# Reading an antibody interface on an Alistipes PepSY-like protein

The target was a putative beta-lactamase-inhibitor-like, PepSY-like domain-containing protein from Alistipes, possibly a single domain of it: MKRFWIALLGAGLFATAAFAGGDEVPVRMHELPDAAKTLVKKYFHDIEVVSATMEKGVAPSYEVKLADGTKIDFDARGEWTDVERPGGVVPDGLIPQPILKFVAANYPGRHVRGVERDGRNHEITLDNGLELKFNRRFRLVETDH

The starting binder was an antibody Fv, made of a VH and a VL chain: VH: QVQLQHSGGGLEQPGGSLRISCAASGFTFDEVAFSWVRQAPGKGLQWVSTIAANGGNTHYADSVRGRFTVSRDTSKNMVYLQMNSLRVEDTALYYCVKMDVLDHFWGQGTLVTVSS VL: DIQMTQSPATLSVSPGETVTLSCRASQSVGSGLAWYRHKAGQAPMILVSGASTLASGAPARFSGSGYGTEFTLTITSLQSEDFAVYYCLQYFNFPFTFGQGTKVEVK

Modelled complex:
Amino acid sequence: MKRFWIALLGAGLFATAAFAGGDEVPVRMHELPDAAKTLVKKYFHDIEVVSATMEKGVAPSYEVKLADGTKIDFDARGEWTDVERPGGVVPDGLIPQPILKFVAANYPGRHVRGVERDGRNHEITLDNGLELKFNRRFRLVETDH
Amino acid sequence: QVQLQHSGGGLEQPGGSLRISCAASGFTFDEVAFSWVRQAPGKGLQWVSTIAANGGNTHYADSVRGRFTVSRDTSKNMVYLQMNSLRVEDTALYYCVKMDVLDHFWGQGTLVTVSS
Amino acid sequence: DIQMTQSPATLSVSPGETVTLSCRASQSVGSGLAWYRHKAGQAPMILVSGASTLASGAPARFSGSGYGTEFTLTITSLQSEDFAVYYCLQYFNFPFTFGQGTKVEVK
Repeated sequence: MKRFWIALLGAGLFATAAFAGGDEVPVRMHELPDAAKTLVKKYFHDIEVVSATMEKGVAPSYEVKLADGTKIDFDARGEWTDVERPGGVVPDGLIPQPILKFVAANYPGRHVRGVERDGRNHEITLDNGLELKFNRRFRLVETDH
Repeated sequence: QVQLQHSGGGLEQPGGSLRISCAASGFTFDEVAFSWVRQAPGKGLQWVSTIAANGGNTHYADSVRGRFTVSRDTSKNMVYLQMNSLRVEDTALYYCVKMDVLDHFWGQGTLVTVSS
Repeated sequence: DIQMTQSPATLSVSPGETVTLSCRASQSVGSGLAWYRHKAGQAPMILVSGASTLASGAPARFSGSGYGTEFTLTITSLQSEDFAVYYCLQYFNFPFTFGQGTKVEVK
């Protein structure tokens, strides 16, 4: 469910759309953890940031959305947990080398449009929608559509 | 040392068949994709075919689709290109290419000549 | 199909010079671009992969740059073995396609 908020136009203040879920608040880029700011600057400096939000909880989490549709989720320390680029390619520097090698060898001509990590495991989404799940030793353990 | 040894080239007539081969050594064969690339006399490089490491994903240039078949044999560390219904325009130096993420290694090539 | 256009077609230079070669894609290929040096009578040699990563056996005088549709290869302090034909390859989408080549020749 979308909600309408009053927003300041043209002043550089963010417009807020409160979503169902209730615990998300907009934040400015300088309010993100240092690691998150560094990642966005390193890999995405040429793409305008559209929004940044914080989800409240025992430990906060963060989400950054870019003008090209890229979405990046971060944990409380600012370490990324999910990168999705529905119209693009996830930068190679965000993907472990063994996984890049596996994809290049077994799916030549396919590209990583999403990567999610939960501690020691990785899930890769290719541009054809194929999902590849890797364990902590970078061995493929599951393939889904 | 990475090595790609070509064999099987030669002279054929239009409509004929030929199988060219690439023997690989110096790396783990079943972890690498391979491509065939050709160069016709006086022309630039043209991609022909790619076979994935697992062997289940094959891709072909439109000019050879339905006539050429790429395959691999892990027990022999061999990559093959079966060329059927050969045409004069298939005349070229054919290269086998090891397609690693950061490095592409090329064999010396084998010449296929198609003429009547 | 993605067309790759290289420029210039021919470059006449002296040893020791620094040169820049260009490769343009008809649509975005991201970073899925490689550069090769092809000397007559030899197999092509990879110089750069992923648009900007120097290949493990390539001399340090080579560097690549670019993303999307515009790419360059820079050769600093040209050596005698660098007088050759240079190709770019996009390996982003099938069919993989090469540029038509740039010939670098001695002045």

Numbering runs sequentially along each chain rather than following an antibody scheme. Binder residues are labelled VH or VL, and unlabelled residues belong to the target. All structures and changes in binding were computed, and none was measured at the bench.

The site comprised a helical stretch including Lys101, Ala104, Ala105 and Asn106, along with loop residues Val89, Pro108, Gly109 and His111. In the starting model, VH mainly covered the helix, where VH Asp100 formed a salt bridge with Lys101. VL Phe92 lay against Val89 and His111, and VL Phe94 against Pro108 and Gly109. Each variant was built from, and compared with, the working design, meaning the best one up to that point.

## 1. VL Phe96→His

VL Phe96→His, in CDR-L3, was predicted to be harmless but brought no gain. Neither ring kept a steady contact with the target, which may explain why a more polar one was tolerated. The salt bridge between VH Asp100 and Lys101 disappeared without an evident overall cost. The working design kept phenylalanine.

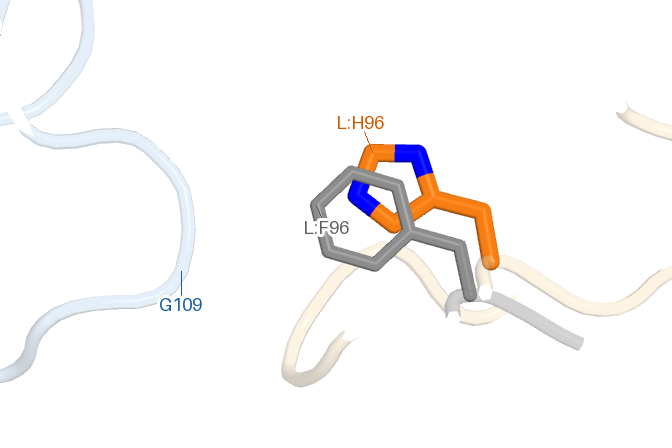
VL Phe96→His beside target Gly109, with the old side chain gray, the new one orange and target residues blue. Throughout, dashed lines are the polar contacts of just the one model drawn; the discussion ignores those that don't recur across predictions.

## 2. VH Val101→Pro

The predicted effect of VH Val101→Pro, in CDR-H3, was strongly negative. Valine had rested against Lys101 and Ala104, whereas the proline variant could not be placed reliably on the target. Proline restricts the backbone and removes its amide hydrogen, so it may have distorted the loop. Valine was retained.

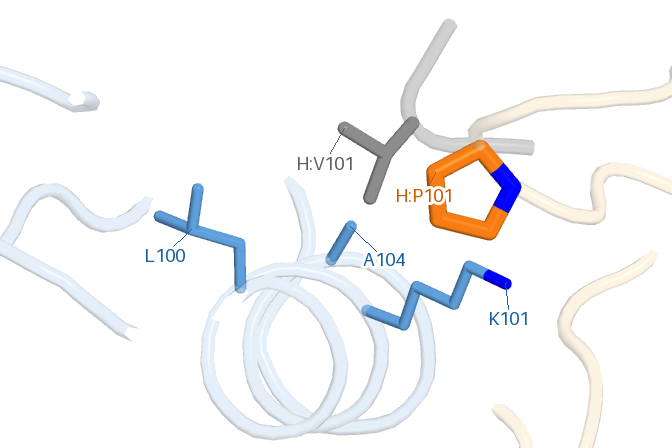
VH Val101→Pro with target Leu100, Lys101 and Ala104.

## 3. VH Ala53→Ser

With VH Ala53→Ser, in CDR-H2, the design ranked far worse. Alanine had nestled against Ala105, and their backbones had shared a hydrogen bond. No trustworthy binding arrangement emerged for serine. Such a close approach may leave a hydroxyl with neither room nor a partner to replace the water it sheds. Alanine stayed.

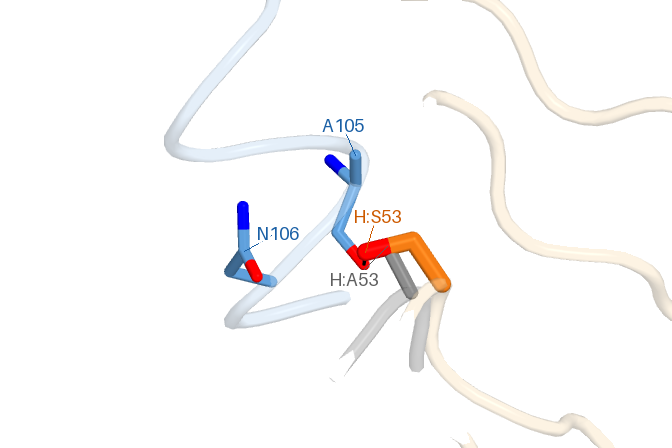
VH Ala53→Ser with target Ala105 and Asn106.

## 4. VH Ala52→Gly

VH Ala52→Gly, also in CDR-H2, was expected to give a much weaker binder. The alanine had touched Asn106 and Pro108, and without its methyl group the position of the Fv became uncertain. Glycine probably left a gap and made the loop more flexible. The change was dropped.

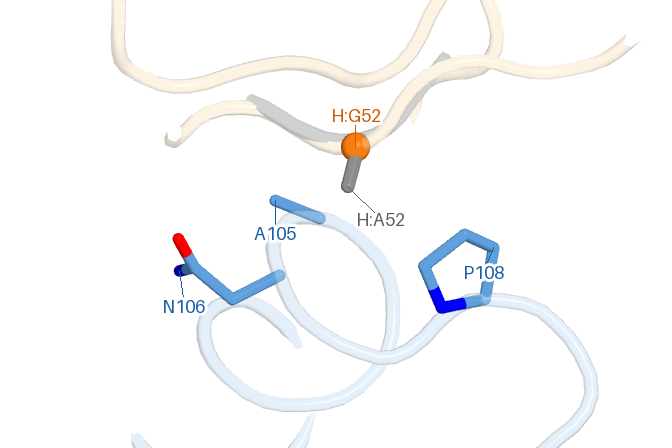
VH Ala52→Gly with target Ala105, Asn106 and Pro108.

## 5. VH Ala53→Leu

VH Ala53→Leu was predicted to be very harmful. In place of alanine's close fit and backbone hydrogen bond with Ala105, the model offered no dependable complex. Polar serine and nonpolar leucine are both larger than alanine, so limited space was the simplest inference covering both. Alanine again remained.

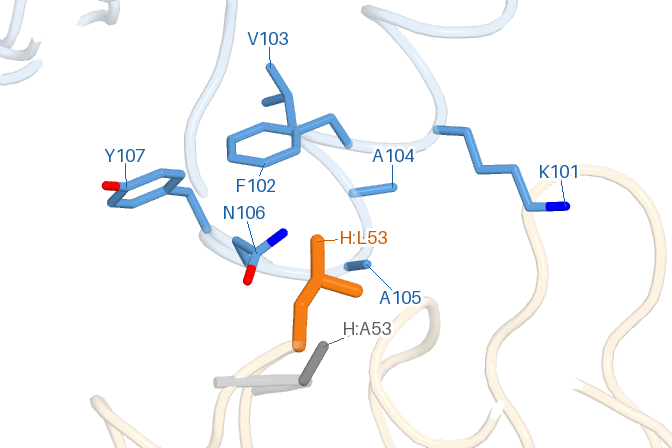
VH Ala53→Leu, laid onto the earlier design's pose, with target residues Lys101 through Tyr107.

## 6. VL Gly30→Tyr

VL Gly30→Tyr, in CDR-L1, had a positive predicted effect. Glycine had made no lasting contact, but tyrosine reached the target loop at Gly88 and Val89. A flat ring can lie over the exposed backbone of a glycine and meet the nonpolar side chain of a valine, which plausibly accounted for the gain. This variant became the working design.

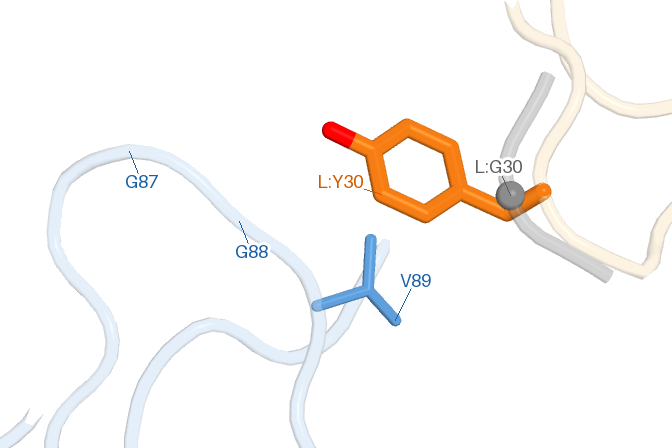
VL Gly30→Tyr with target Gly87, Gly88 and Val89.

## 7. VH Asn57→Ile

After VH Asn57→Ile, in CDR-H2, the design ranked about the same. Asparagine had hydrogen-bonded to the backbone of Asn106. Isoleucine's side chain cannot do that, and it leaned against Tyr107 instead. The new nonpolar contact seemed to offset the lost polar one, and the working design kept asparagine.

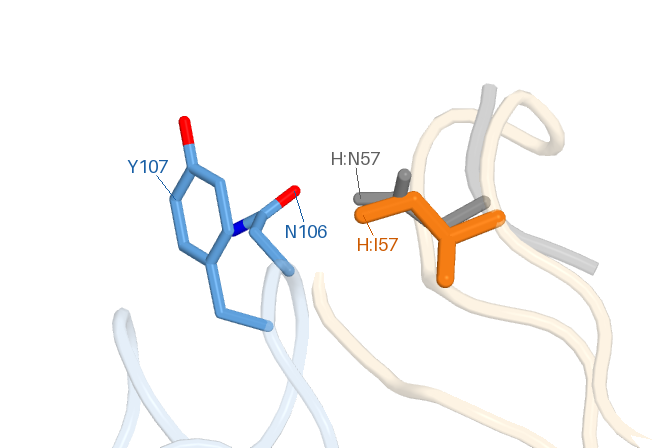
VH Asn57→Ile with target Asn106 and Tyr107.

## 8. VH Ala33→Val

The design carrying VH Ala33→Val, in CDR-H1, ranked worse. Valine preserved alanine's contact with Ala105 and also reached Pro108. However, VH Thr50 lost touch with Pro108, and VH Val101 with Ala104. The branched side chain may have acted as a wedge, gaining a local contact while holding its neighbours off the target. It was not carried forward.

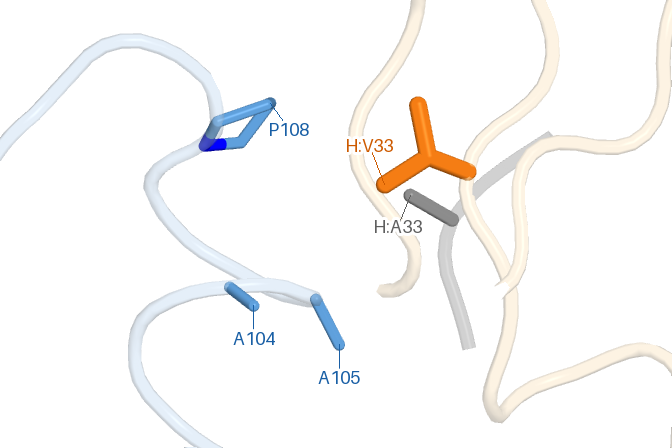
VH Ala33→Val with target Ala104, Ala105 and Pro108.

## 9. VH Thr50→Ile

VH Thr50→Ile, in CDR-H2, was predicted to be neutral. Both side chains sat against Pro108. Both branch at the beta carbon and can present a nonpolar face to the proline ring, suggesting that threonine's hydroxyl was not essential. Threonine stayed in place.

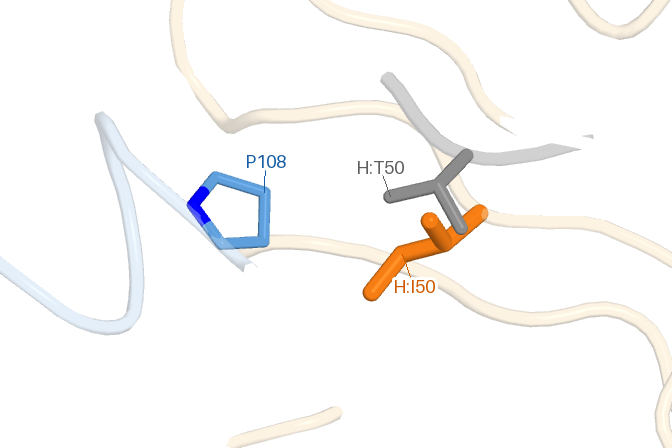
VH Thr50→Ile with target Pro108.

## 10. VH Glu31→Tyr

For VH Glu31→Tyr, in CDR-H1, the predicted effect was negative. Glutamate had only grazed Ala105, and tyrosine did no more, so the contacts did not explain the decline. The working design retained glutamate.

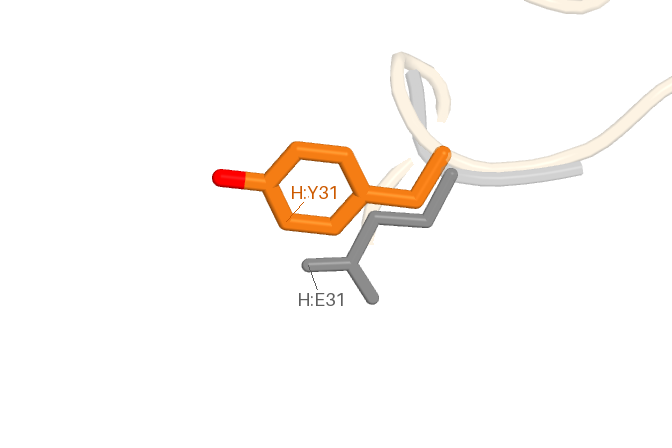
VH Glu31→Tyr, with no target residue close enough to be drawn.

## 11. VH Thr28→Asp

VH Thr28→Asp, in CDR-H1, left predicted binding essentially unchanged. Neither residue engaged the target consistently, so the added negative charge probably faced solvent and had little to act on. The change was not adopted.

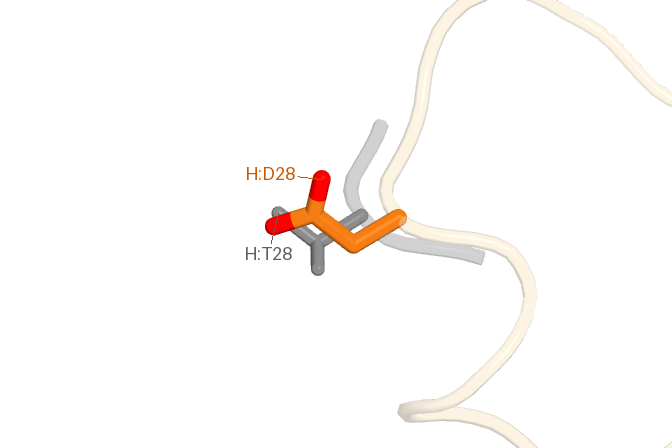
VH Thr28→Asp, with no target residue near enough to appear.

## 12. VH Val101→Tyr

VH Val101→Tyr was expected to give a much stronger binder. Tyrosine kept valine's contacts with Lys101 and Ala104, extended to Leu100, and formed a hydrogen bond with Asp92. Its ring suits the nonpolar surfaces of leucine, alanine and the lysine stem, while its hydroxyl can donate to a carboxylate. Together with the proline result, this suggested a position that rewarded reach but was sensitive to backbone restriction. The change joined VL Tyr30 in the working design.

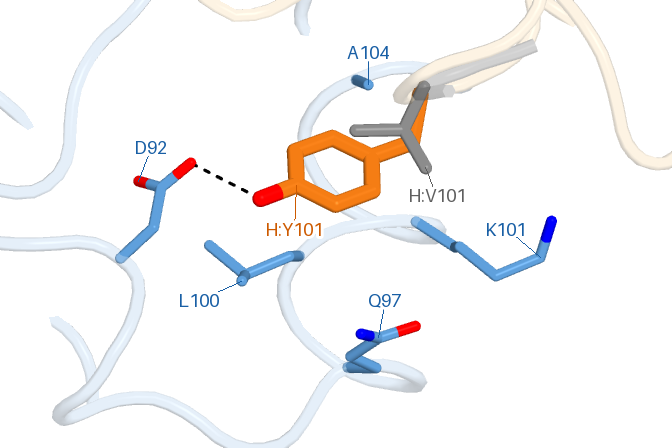
VH Val101→Tyr with target Asp92, Gln97, Leu100, Lys101 and Ala104.

## 13. VL Phe94→Trp

VL Phe94→Trp, in CDR-L3, was predicted to be harmful. Tryptophan covered Pro108 and Gly109 as phenylalanine had. Nearby, VL Phe96 gained contact with Gly109, but VL Asn93 lost a hydrogen bond to His111 that was present in the working design. The larger ring may have shifted the loop into a poorer overall fit. Phenylalanine was kept.

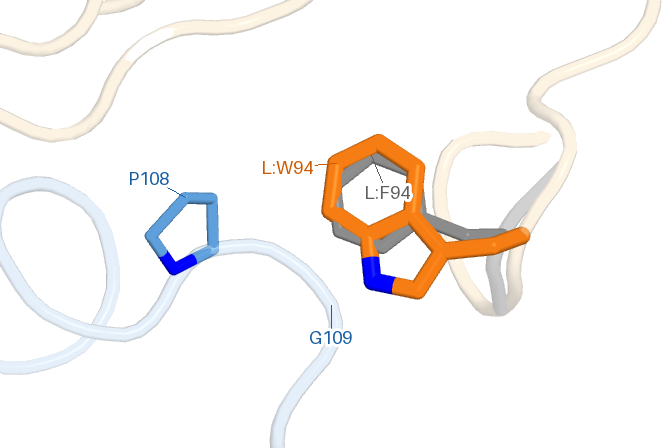
VL Phe94→Trp with target Pro108 and Gly109.

## 14. VH Ala52→Gly

VH Ala52→Gly, now made with both new tyrosines present, ranked worse. Alanine's contacts with Asn106 and Pro108 gave way to only glancing ones with Ala105 and Pro108. The penalty was smaller than in variant 4, perhaps because the tyrosines helped hold the complex together, but the methyl group still appeared to matter. Alanine was retained.

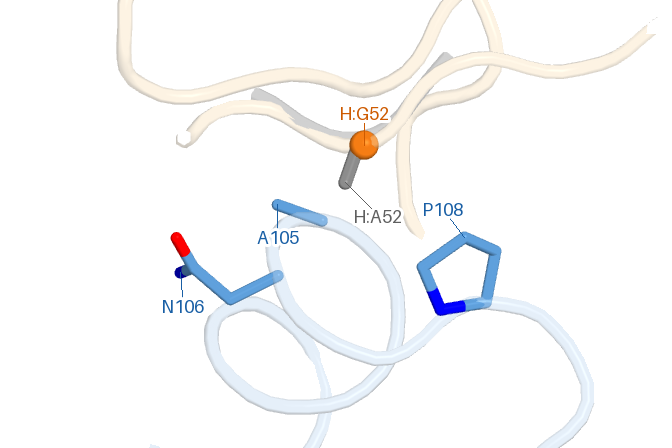
VH Ala52→Gly with target Ala105, Asn106 and Pro108 alongside.

## The final design

The best design overall was variant 12, which carried VL Gly30→Tyr and VH Val101→Tyr: VH: QVQLQHSGGGLEQPGGSLRISCAASGFTFDEVAFSWVRQAPGKGLQWVSTIAANGGNTHYADSVRGRFTVSRDTSKNMVYLQMNSLRVEDTALYYCVKMDYLDHFWGQGTLVTVSS VL: DIQMTQSPATLSVSPGETVTLSCRASQSVYSGLAWYRHKAGQAPMILVSGASTLASGAPARFSGSGYGTEFTLTITSLQSEDFAVYYCLQYFNFPFTFGQGTKVEVK

It ranked far better than the starting design, and its interface was predicted with confidence.

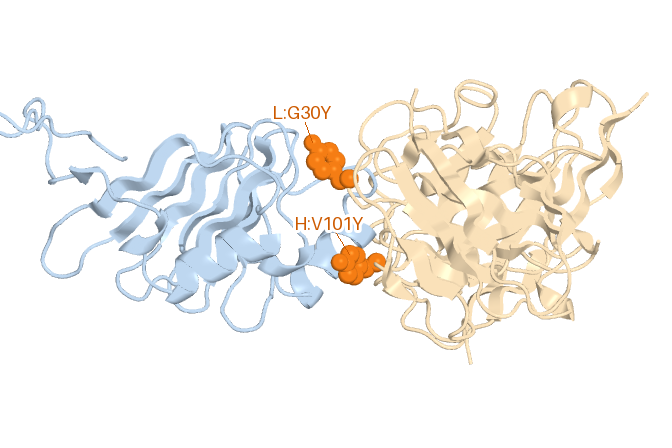
The whole final complex, with the target pale blue, the binder pale orange and the side chains that differ from the start as orange spheres.

## What this target wants from a binder

The predictions favored small side chains where VH closely approached Ala105, Asn106 and Pro108. Alanine was preferred over each replacement tried at VH positions 33, 52 and 53. They also favored tyrosine where a ring could reach more surface: at VH 101, spanning Asp92, Leu100, Lys101 and Ala104, and at VL 30, over Gly88 and Val89.

Phenylalanine suited VL 94, against Pro108 and Gly109. VL Phe92, VL Asn93 and VH Asp100 also contributed to the modelled interface, though none was changed directly. VH positions 50 and 57 accepted isoleucine without gain, while VH 28 and VL 96 were indifferent to the changes tried.

The predictions argued against extra bulk at VH 33 or 53, glycine at VH 52, proline at VH 101, tyrosine at VH 31 and tryptophan at VL 94. Larger side chains helped only where they reached new target surface while leaving the existing fit intact.